A binder for the DNA repair protein RadC from Spiroplasma faces a chemically mixed site, where aromatic and aliphatic side chains lie among lysines, amides and exposed backbone groups. It has to cover the nonpolar patches while compensating any polar group that it takes out of water. Here an 89-residue minibinder is varied against this site, with each variant built on the best design so far. All complexes are modelled, and every binding outcome is a prediction drawn from them rather than a measurement.

The target sequence is: MKFKDFQNDKKPREKAIKYGIASLTDEELLAIILRTGTKEKNVLLLARDIIDTFKGIENFNQIEFNSLIKIKGIGKSKALELVTCLELTKRIKLVNKQFQYAKIIWPEDVFNLVKDYYEDLKHEHFYLLLLNNQNKLIHQNLLYKGTHDSLKVDIKDILYLAITYRANKIICIHNHPGGDSEASFADLKITQELKKQLKIFEITLLDHIIIGWENYYSINLNKKYLFPIDK

The starting binder sequence is: MKTLREIIENKEDLKIAILFPYVAAFAQVAEEIAKELAKKYGLSEEEKIEAQNIVQRLSEGYEEELSEYLDENIDDLAKALLEMLDEME

Backbone model:
């Protein structure tokens, strides 16, 4: 270790205050979140261990609570803080995209809205998009996040949100962590039941989109789409 | 995963298995036509939304008619399909 390492022990918070948060390295950002190191490692070395364990910050969207607590020096408190920050960034991305898009008309508009949120997820996440008659997104809601083999979403929760926010149209979205975007028969059954219930309130289920690894599927159109290779 | 016989023997499952692909095929063709017209005639966002609304209403109408037919005939259809399966065995 060189005298550079001695200078790297300086507080990342002092660097962020003096030069702005954008001046920080990935390790320095993570060090601020972790707050403290251990008796054996300063917080920058601990941050390095996390980044190395997951082979780069680009893989952080795959991090789970249980994988973090296996790292020496990471207890329940630090693991929970990090997972919470990662979840917050996912929600911020979705909200920011929502405000940038004026209208949602076709399945590709839905995919473009949510693609970054669903990248590299290991578990099923069910999202509800609520639209007005002008196809403008007025609300979004995470209804389910878990590890179940089958999707367990209560239609009453969907109806409650659609009516409460006075939606005219809704879109359902979930992912298949195994990578295949084909709808299960259970997906078809819940989609048909939801269409019937929403119709009573004159609410249209525009689509139910299933996200796979490099493809997505429109249940309404019974059509699979490949991710654009826009290179 | 449900077998074909299991689907046929459950009226709700059989109805969904028949209804879904036919309604989806209709919706797919209607969407393609709407997109082609939108592109060819340079439709505004408002006109694209109206085209989608028309597609949704036509699809719902088709679904309602097919659903009513299936409700009235599902027992006869299930019987016929089971007889065909028995002949294949």
């Amino acid at each position: 270790m060189k005298f550079k390492d001695f200078q790297n022990d300086k507080k990342p918070r002092e660097k962020a205050i003096k030069y702005g948060i954008a001046s920080l390295t990935d390790e320095e950002l993570l060090a601020i979140i972790l707050r403290t190191g251990t008796k054996e490692k300063n917080v920058l070395l601990l941050a390095r261990d996390i980044i190395d364990t997951f082979k780069g910050i680009e893989n952080f969207n795959q991090i789970e609570f249980n994988s973090l607590i296996k790292i020496k020096g990471i207890g329940k408190s630090k693991a929970l803080e990090l997972v919470t920050c990662l979840e917050l960034t996912k929600r911020i991305k979705l909200v920011n995209k929502q405000f940038q898009y004026a209208k949602i008309i076709w399945p590709e508009d839905v995919f473009n809205l949510v693609k970054d949120y669903y990248e590299d997820l290991k578990h099923e996440h069910f999202y509800l998009l609520l639209l007005n008659n002008q196809n403008k997104l007025i609300h979004q809601n995470l209804l389910y996040k878990g590890t179940h083999d089958s999707l367990k979403v209560d239609i009453k929760d969907i109806l409650y949100l659609a009516i409460t926010y006075r939606a005219n149209k809704i879109i359902c979205i979930h992912n298949h962590p195994g990578g295949d975007s084909e709808a299960s028969f259970a997906d078809l059954k819940i989609t048909q039941e939801l269409k019937k219930q929403l119709k009573i309130f004159e609410i249209t289920l525009l689509d139910h989109i299933i996200i796979g690894w490099e493809n997505y599927y429109s249940i309404n159109l019974n059509k699979k789409y490949l991710f654009p290779i826009d290179k | 995963m449900k077998t074909l016989r299991e689907i046929i023997e459950n009226k709700e499952d059989l109805k969904i298995a028949i209804l879904f692909p036919y309604v989806a095929a209709f919706a797919q063709v209607a969407e393609e036509i709407a997109k082609e017209l939108a592109k060819k005639y340079g439709l505004s966002e408002e006109e694209k939304i109206e085209a989608q609304n028309i597609v949704q209403r036509l699809s719902e109408g088709y679904e309602e008619e097919l659903s009513e037919y299936l409700d009235e005939n599902i027992d006869d259809l299930a019987k016929a399909l089971l007889e065909m399966l028995d002949e294949m065995e």

The binder meets the target mainly through its second and third helices. In what follows, residues numbered above 100 belong to the target and all others to the binder.

The first variant, Q52->M, replaces a helix 3 glutamine that hydrogen-bonds to the target's N135 and I105 backbone and rests against I105 and L206. Predicted affinity is essentially unchanged, and the change is not kept. Methionine gives up those contacts and leans on W106, so the new nonpolar contact may roughly repay the lost hydrogen bonds.

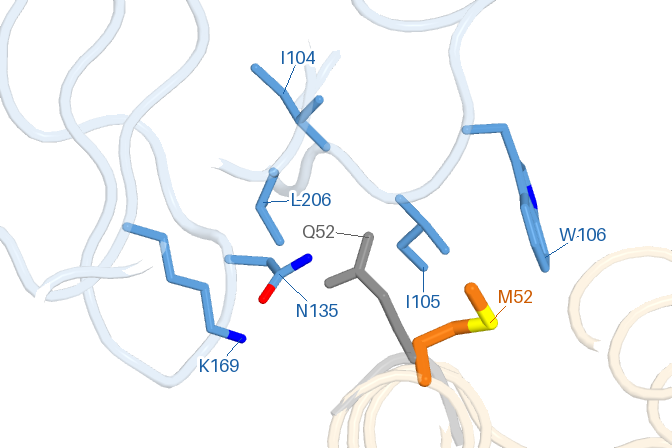
Q52->M is shown with the old side chain in gray, the new one in orange and target residues, including I105, W106 and N135, in blue. Here and below, any dashes link polar atoms that lie close in one sampled model; the description keeps to bonds found in a majority of the models.

E12->G, A27->I and E31->L are combined in helix 2. E12 has no steady partner, A27 grazes N220 and L221, and E31 lies against W106 and L221, near the like charge of E108. Computed binding goes down sharply, and the model cannot place the binder reliably. Glycine may weaken the helix or isoleucine may crowd the target, but the effects cannot be separated.

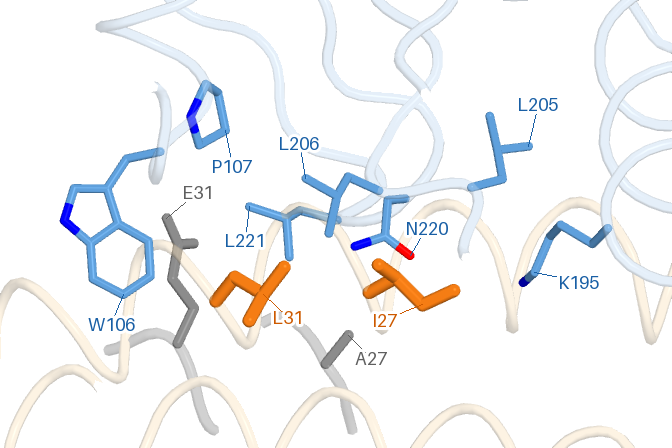
E31->L and A27->I are overlaid on the earlier pose beside target W106, N220 and L221.

A24->I and I49->W enlarge an alanine that touches L221 and N222 and an isoleucine nestled among K103, I105, Q134 and N135. By the model, this variant is far less likely to bind. No dependable complex emerges, perhaps because one or both sites lack room for the added bulk.

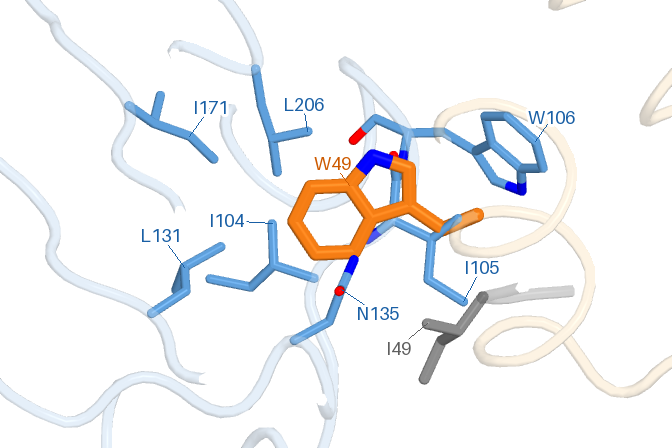
I49->W is superimposed on the earlier pose near target I105, W106 and N135.

Another variant carries F20->S, N53->M and E63->N. In helix 2, F20 sits against L188, I219 and N222. In helix 3, N53 hydrogen-bonds to K169, while E63 hydrogen-bonds to Q192 and forms a salt bridge with K195. Predicted affinity falls steeply, leaving the binder's position uncertain. Removing a nonpolar ring together with partners for the target's lysines probably costs too much at once.

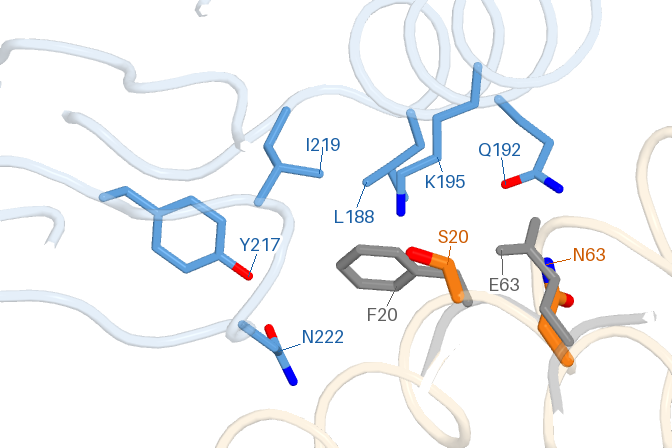
F20->S and E63->N appear with target L188, Q192, K195 and I219.

F20->I, E31->D and E63->N alter the ring beside L188 and I219, the acid on W106 and L221, and the partner of K195. The result is expected to be a much weaker binder, and its contacts cannot be assigned. All three replacements are shorter and may fail to reach the target, while aspartate also retains the negative charge at position 31.

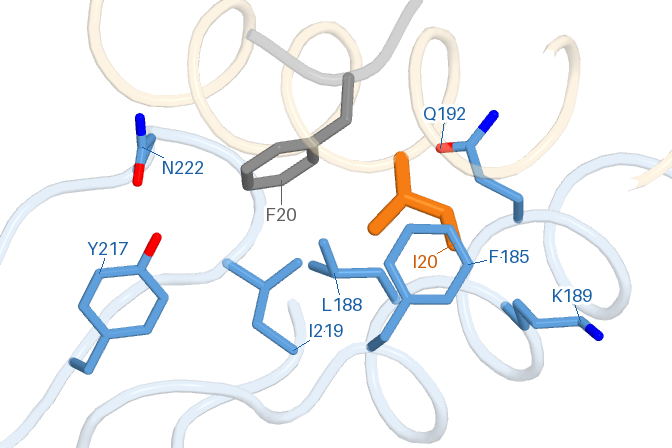
F20->I is set on the earlier pose among target L188, Y217, I219 and N222.

In A24->L, A34->D and Q52->L, the original residues respectively contact L221 and N222, brush W106, and hydrogen-bond to I105 and N135. Computed binding drops a long way, with no trustworthy arrangement of the chains. A second setback with a bulky residue at position 24 suggests limited space there, although placing an acid beside W106 could also be costly.

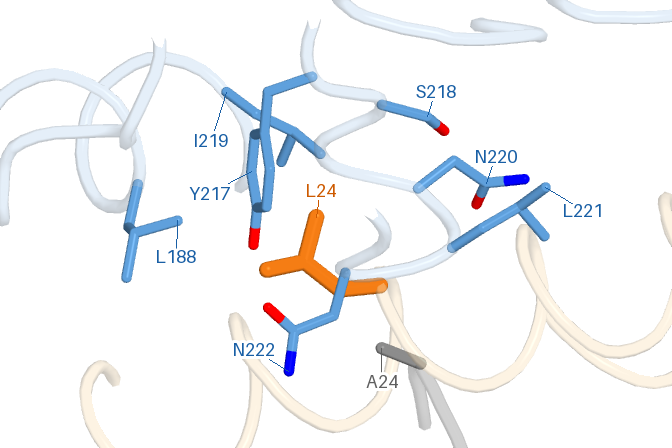
A24->L is drawn on the earlier pose next to target L221 and N222.

D13->V and A17->G affect the early part of helix 2, where D13 touches F185 and pairs with K189, and A17 just reaches F185. The variant is inferior by the score. Valine keeps the F185 contact but loses the salt bridge, and glycine has no stable contact. The binder's E12 pairs with K189 instead, while E63 loses its hydrogen bond to Q192. The substitute bridge apparently does not offset these losses, and glycine may also loosen the helix.

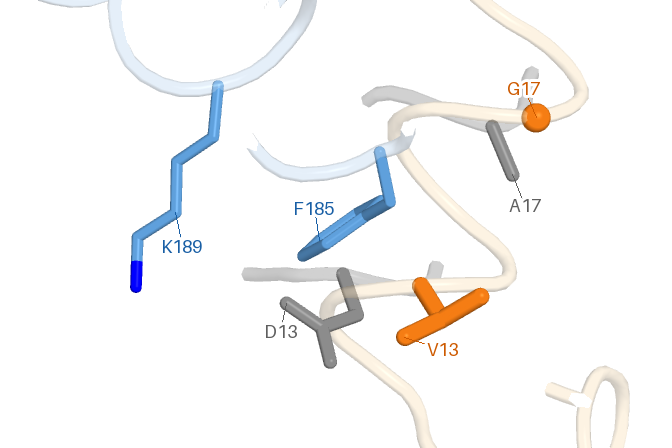
D13->V and A17->G are shown facing target F185 and K189.

E46->W and I49->V change a helix 3 glutamate that skims K103 and the isoleucine lying between K103, I105, Q134 and N135. Predicted affinity is much lower. Without a credible complex, contacts cannot show whether the large indole, the trimmed side chain or their combination is responsible.

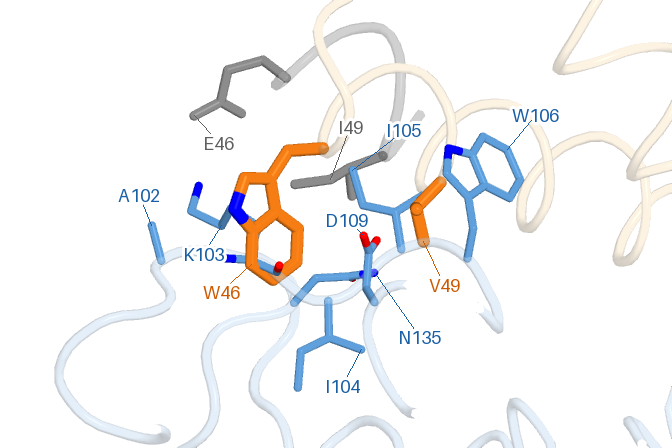
I49->V and E46->W are placed on the earlier pose by target K103, I105 and N135.

D13->Y, F20->Y and Q28->D replace the partner of K189, the ring on L188 and I219, and a glutamine that touches K223 and hydrogen-bonds to the L221 backbone. The model finds binding far less likely and settles on no clear placement. Tyrosine cannot maintain the salt bridge, and aspartate may be unable to make the backbone bond, so the loss need not arise at position 20.

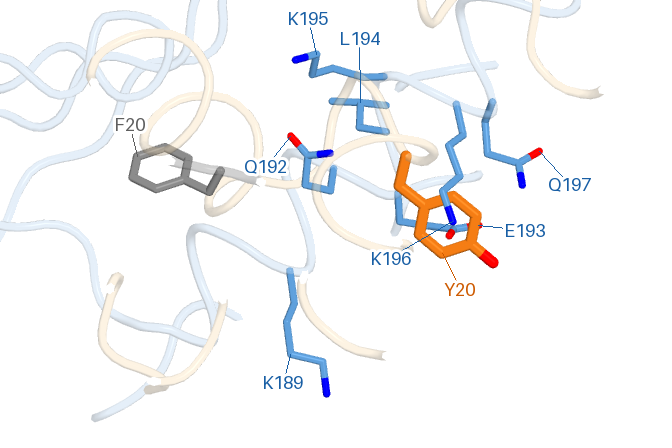
F20->Y is overlaid on the earlier pose with target K189, Q192 and K195.

The single change E64->L removes a helix 3 glutamate that forms a salt bridge with K199. Computed binding goes down heavily, and the docking becomes unreliable. Since nothing else is altered, this charge pair appears to matter for holding the binder in place.

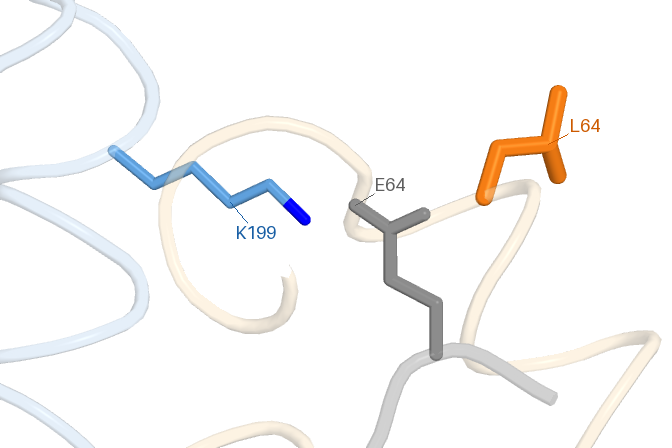
E64->L is superimposed on the earlier pose opposite target K199.

E64->Y exchanges the same partner of K199 for an aromatic residue. This too is expected to be a far weaker binder, with no well-defined complex. Tyrosine can in principle offer a lysine its ring or hydroxyl, but neither seems to substitute for a carboxylate here.

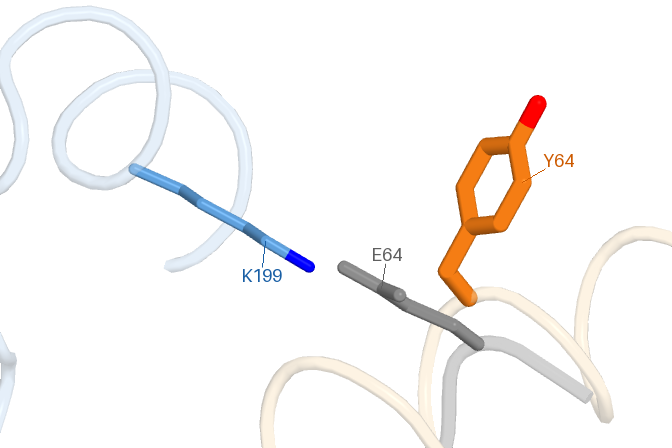
E64->Y is drawn on the earlier pose alongside target K199.

E31->H replaces the helix 2 glutamate that lies on W106 and L221, close to E108. Predicted affinity rises, and this variant succeeds the starting sequence as the best design so far. Histidine retains W106 and L221 and adds P107. Elsewhere, the binder's K48 gains contact with W106 and A24 loses L221. A largely neutral ring probably suits this nonpolar patch and avoids repelling E108. The earlier leucine also removed the charge, but it lacked a ring and came with other changes.

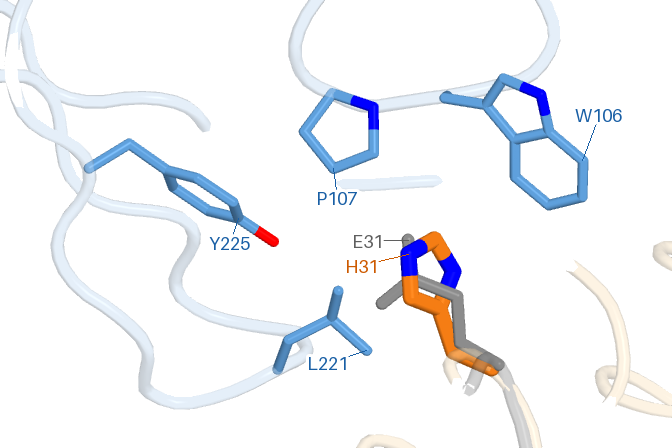
E31->H is shown among target W106, P107, L221 and Y225.

On this background, F20->W enlarges the ring against L188, I219 and N222, and I49->V shortens the side chain against K103, I105, Q134 and N135. The pair is superior by the score, and both changes are carried forward. Each residue keeps its neighbours, and tryptophan adds a hydrogen bond to the I219 backbone. The indole NH is a plausible source of the gain, though no variant isolates it. Valine's acceptance here also casts suspicion on E46->W in the earlier pairing.

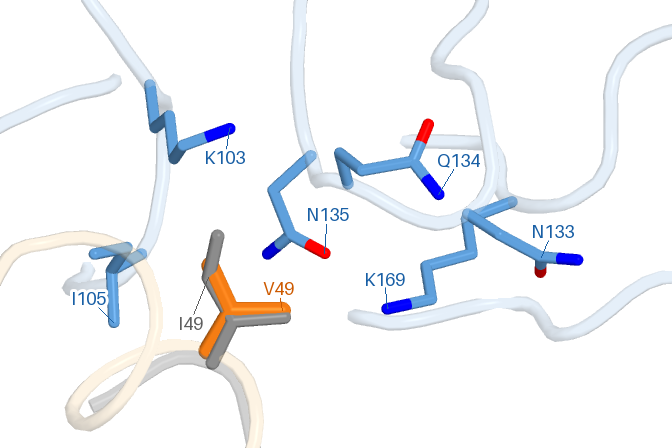
I49->V appears beside target K103, I105, Q134 and N135.

A34->V, E63->L and E64->K alter an alanine at the edge of W106, the glutamate that engages Q192 and K195, and the glutamate paired with K199. Predicted affinity falls far below that of the best design so far, and no reliable binding mode remains. Removing both acids and setting a positive charge opposite K199 is the likely cause, in keeping with the single changes at position 64.

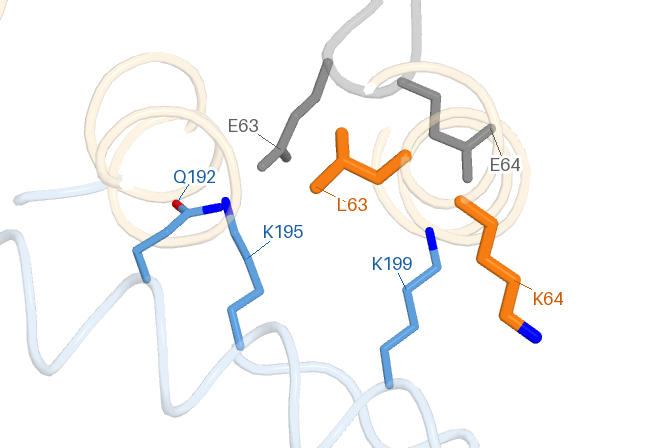
E63->L and E64->K are set on the earlier pose facing target Q192, K195 and K199.

A27->N, K35->R and Q52->M are made together. A27 lightly contacts N220 and L221, K35 lies on W106 and pairs with E108, and Q52 hydrogen-bonds to N135 and the I105 backbone. Computed binding goes up, and all three changes are kept. Asparagine hydrogen-bonds to the side chain and backbone of N220, arginine preserves the lysine's contacts, and methionine again shifts onto W106. The binder's W20 also reaches Y217, and Q28 regains its bond to the L221 backbone. Because Q52->M alone was neutral, the new bonds to N220 are an attractive explanation, but the credit cannot be divided.

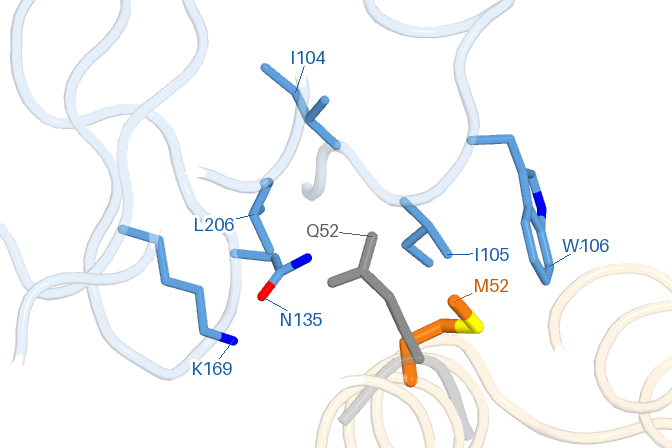
Q52->M is shown with target I105, W106, N135 and L206.

This last variant is the best design overall and is expected to be a far stronger binder than the start. It carries F20->W, A27->N, E31->H, K35->R, I49->V and Q52->M.

Its sequence is: MKTLREIIENKEDLKIAILWPYVAAFNQVAHEIARELAKKYGLSEEEKVEAMNIVQRLSEGYEEELSEYLDENIDDLAKALLEMLDEME

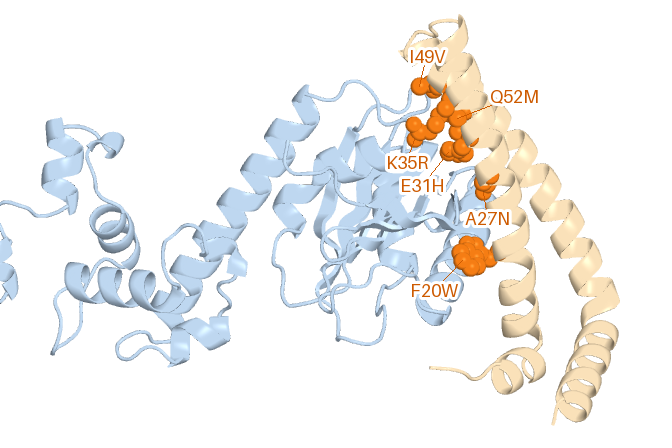
The whole final complex has the target in pale blue, the binder in pale orange and the side chains that differ from the start as orange spheres.

Along helix 2, the predictions favor a large aromatic residue at position 20, with tryptophan both covering the patch around L188 and bonding to the I219 backbone. They favor amides at 27 and 28 for N220 and the L221 backbone, histidine over glutamate at 31 beside L221, and a long cation at 35 across W106 and E108. On helix 3, the preferred designs have a modest branched side chain at 49, glutamine or methionine at 52, and asparagine at 53 for K169.

The predictions also favor acids at 13, 63 and 64, facing the target's K189, K195 and K199, and loss of the acid at 64 is the clearest thing to avoid. Bulky residues at 24, tryptophan at 46 or 49, and glycine within helix 2 also look unfavorable, although that evidence comes only from combined changes.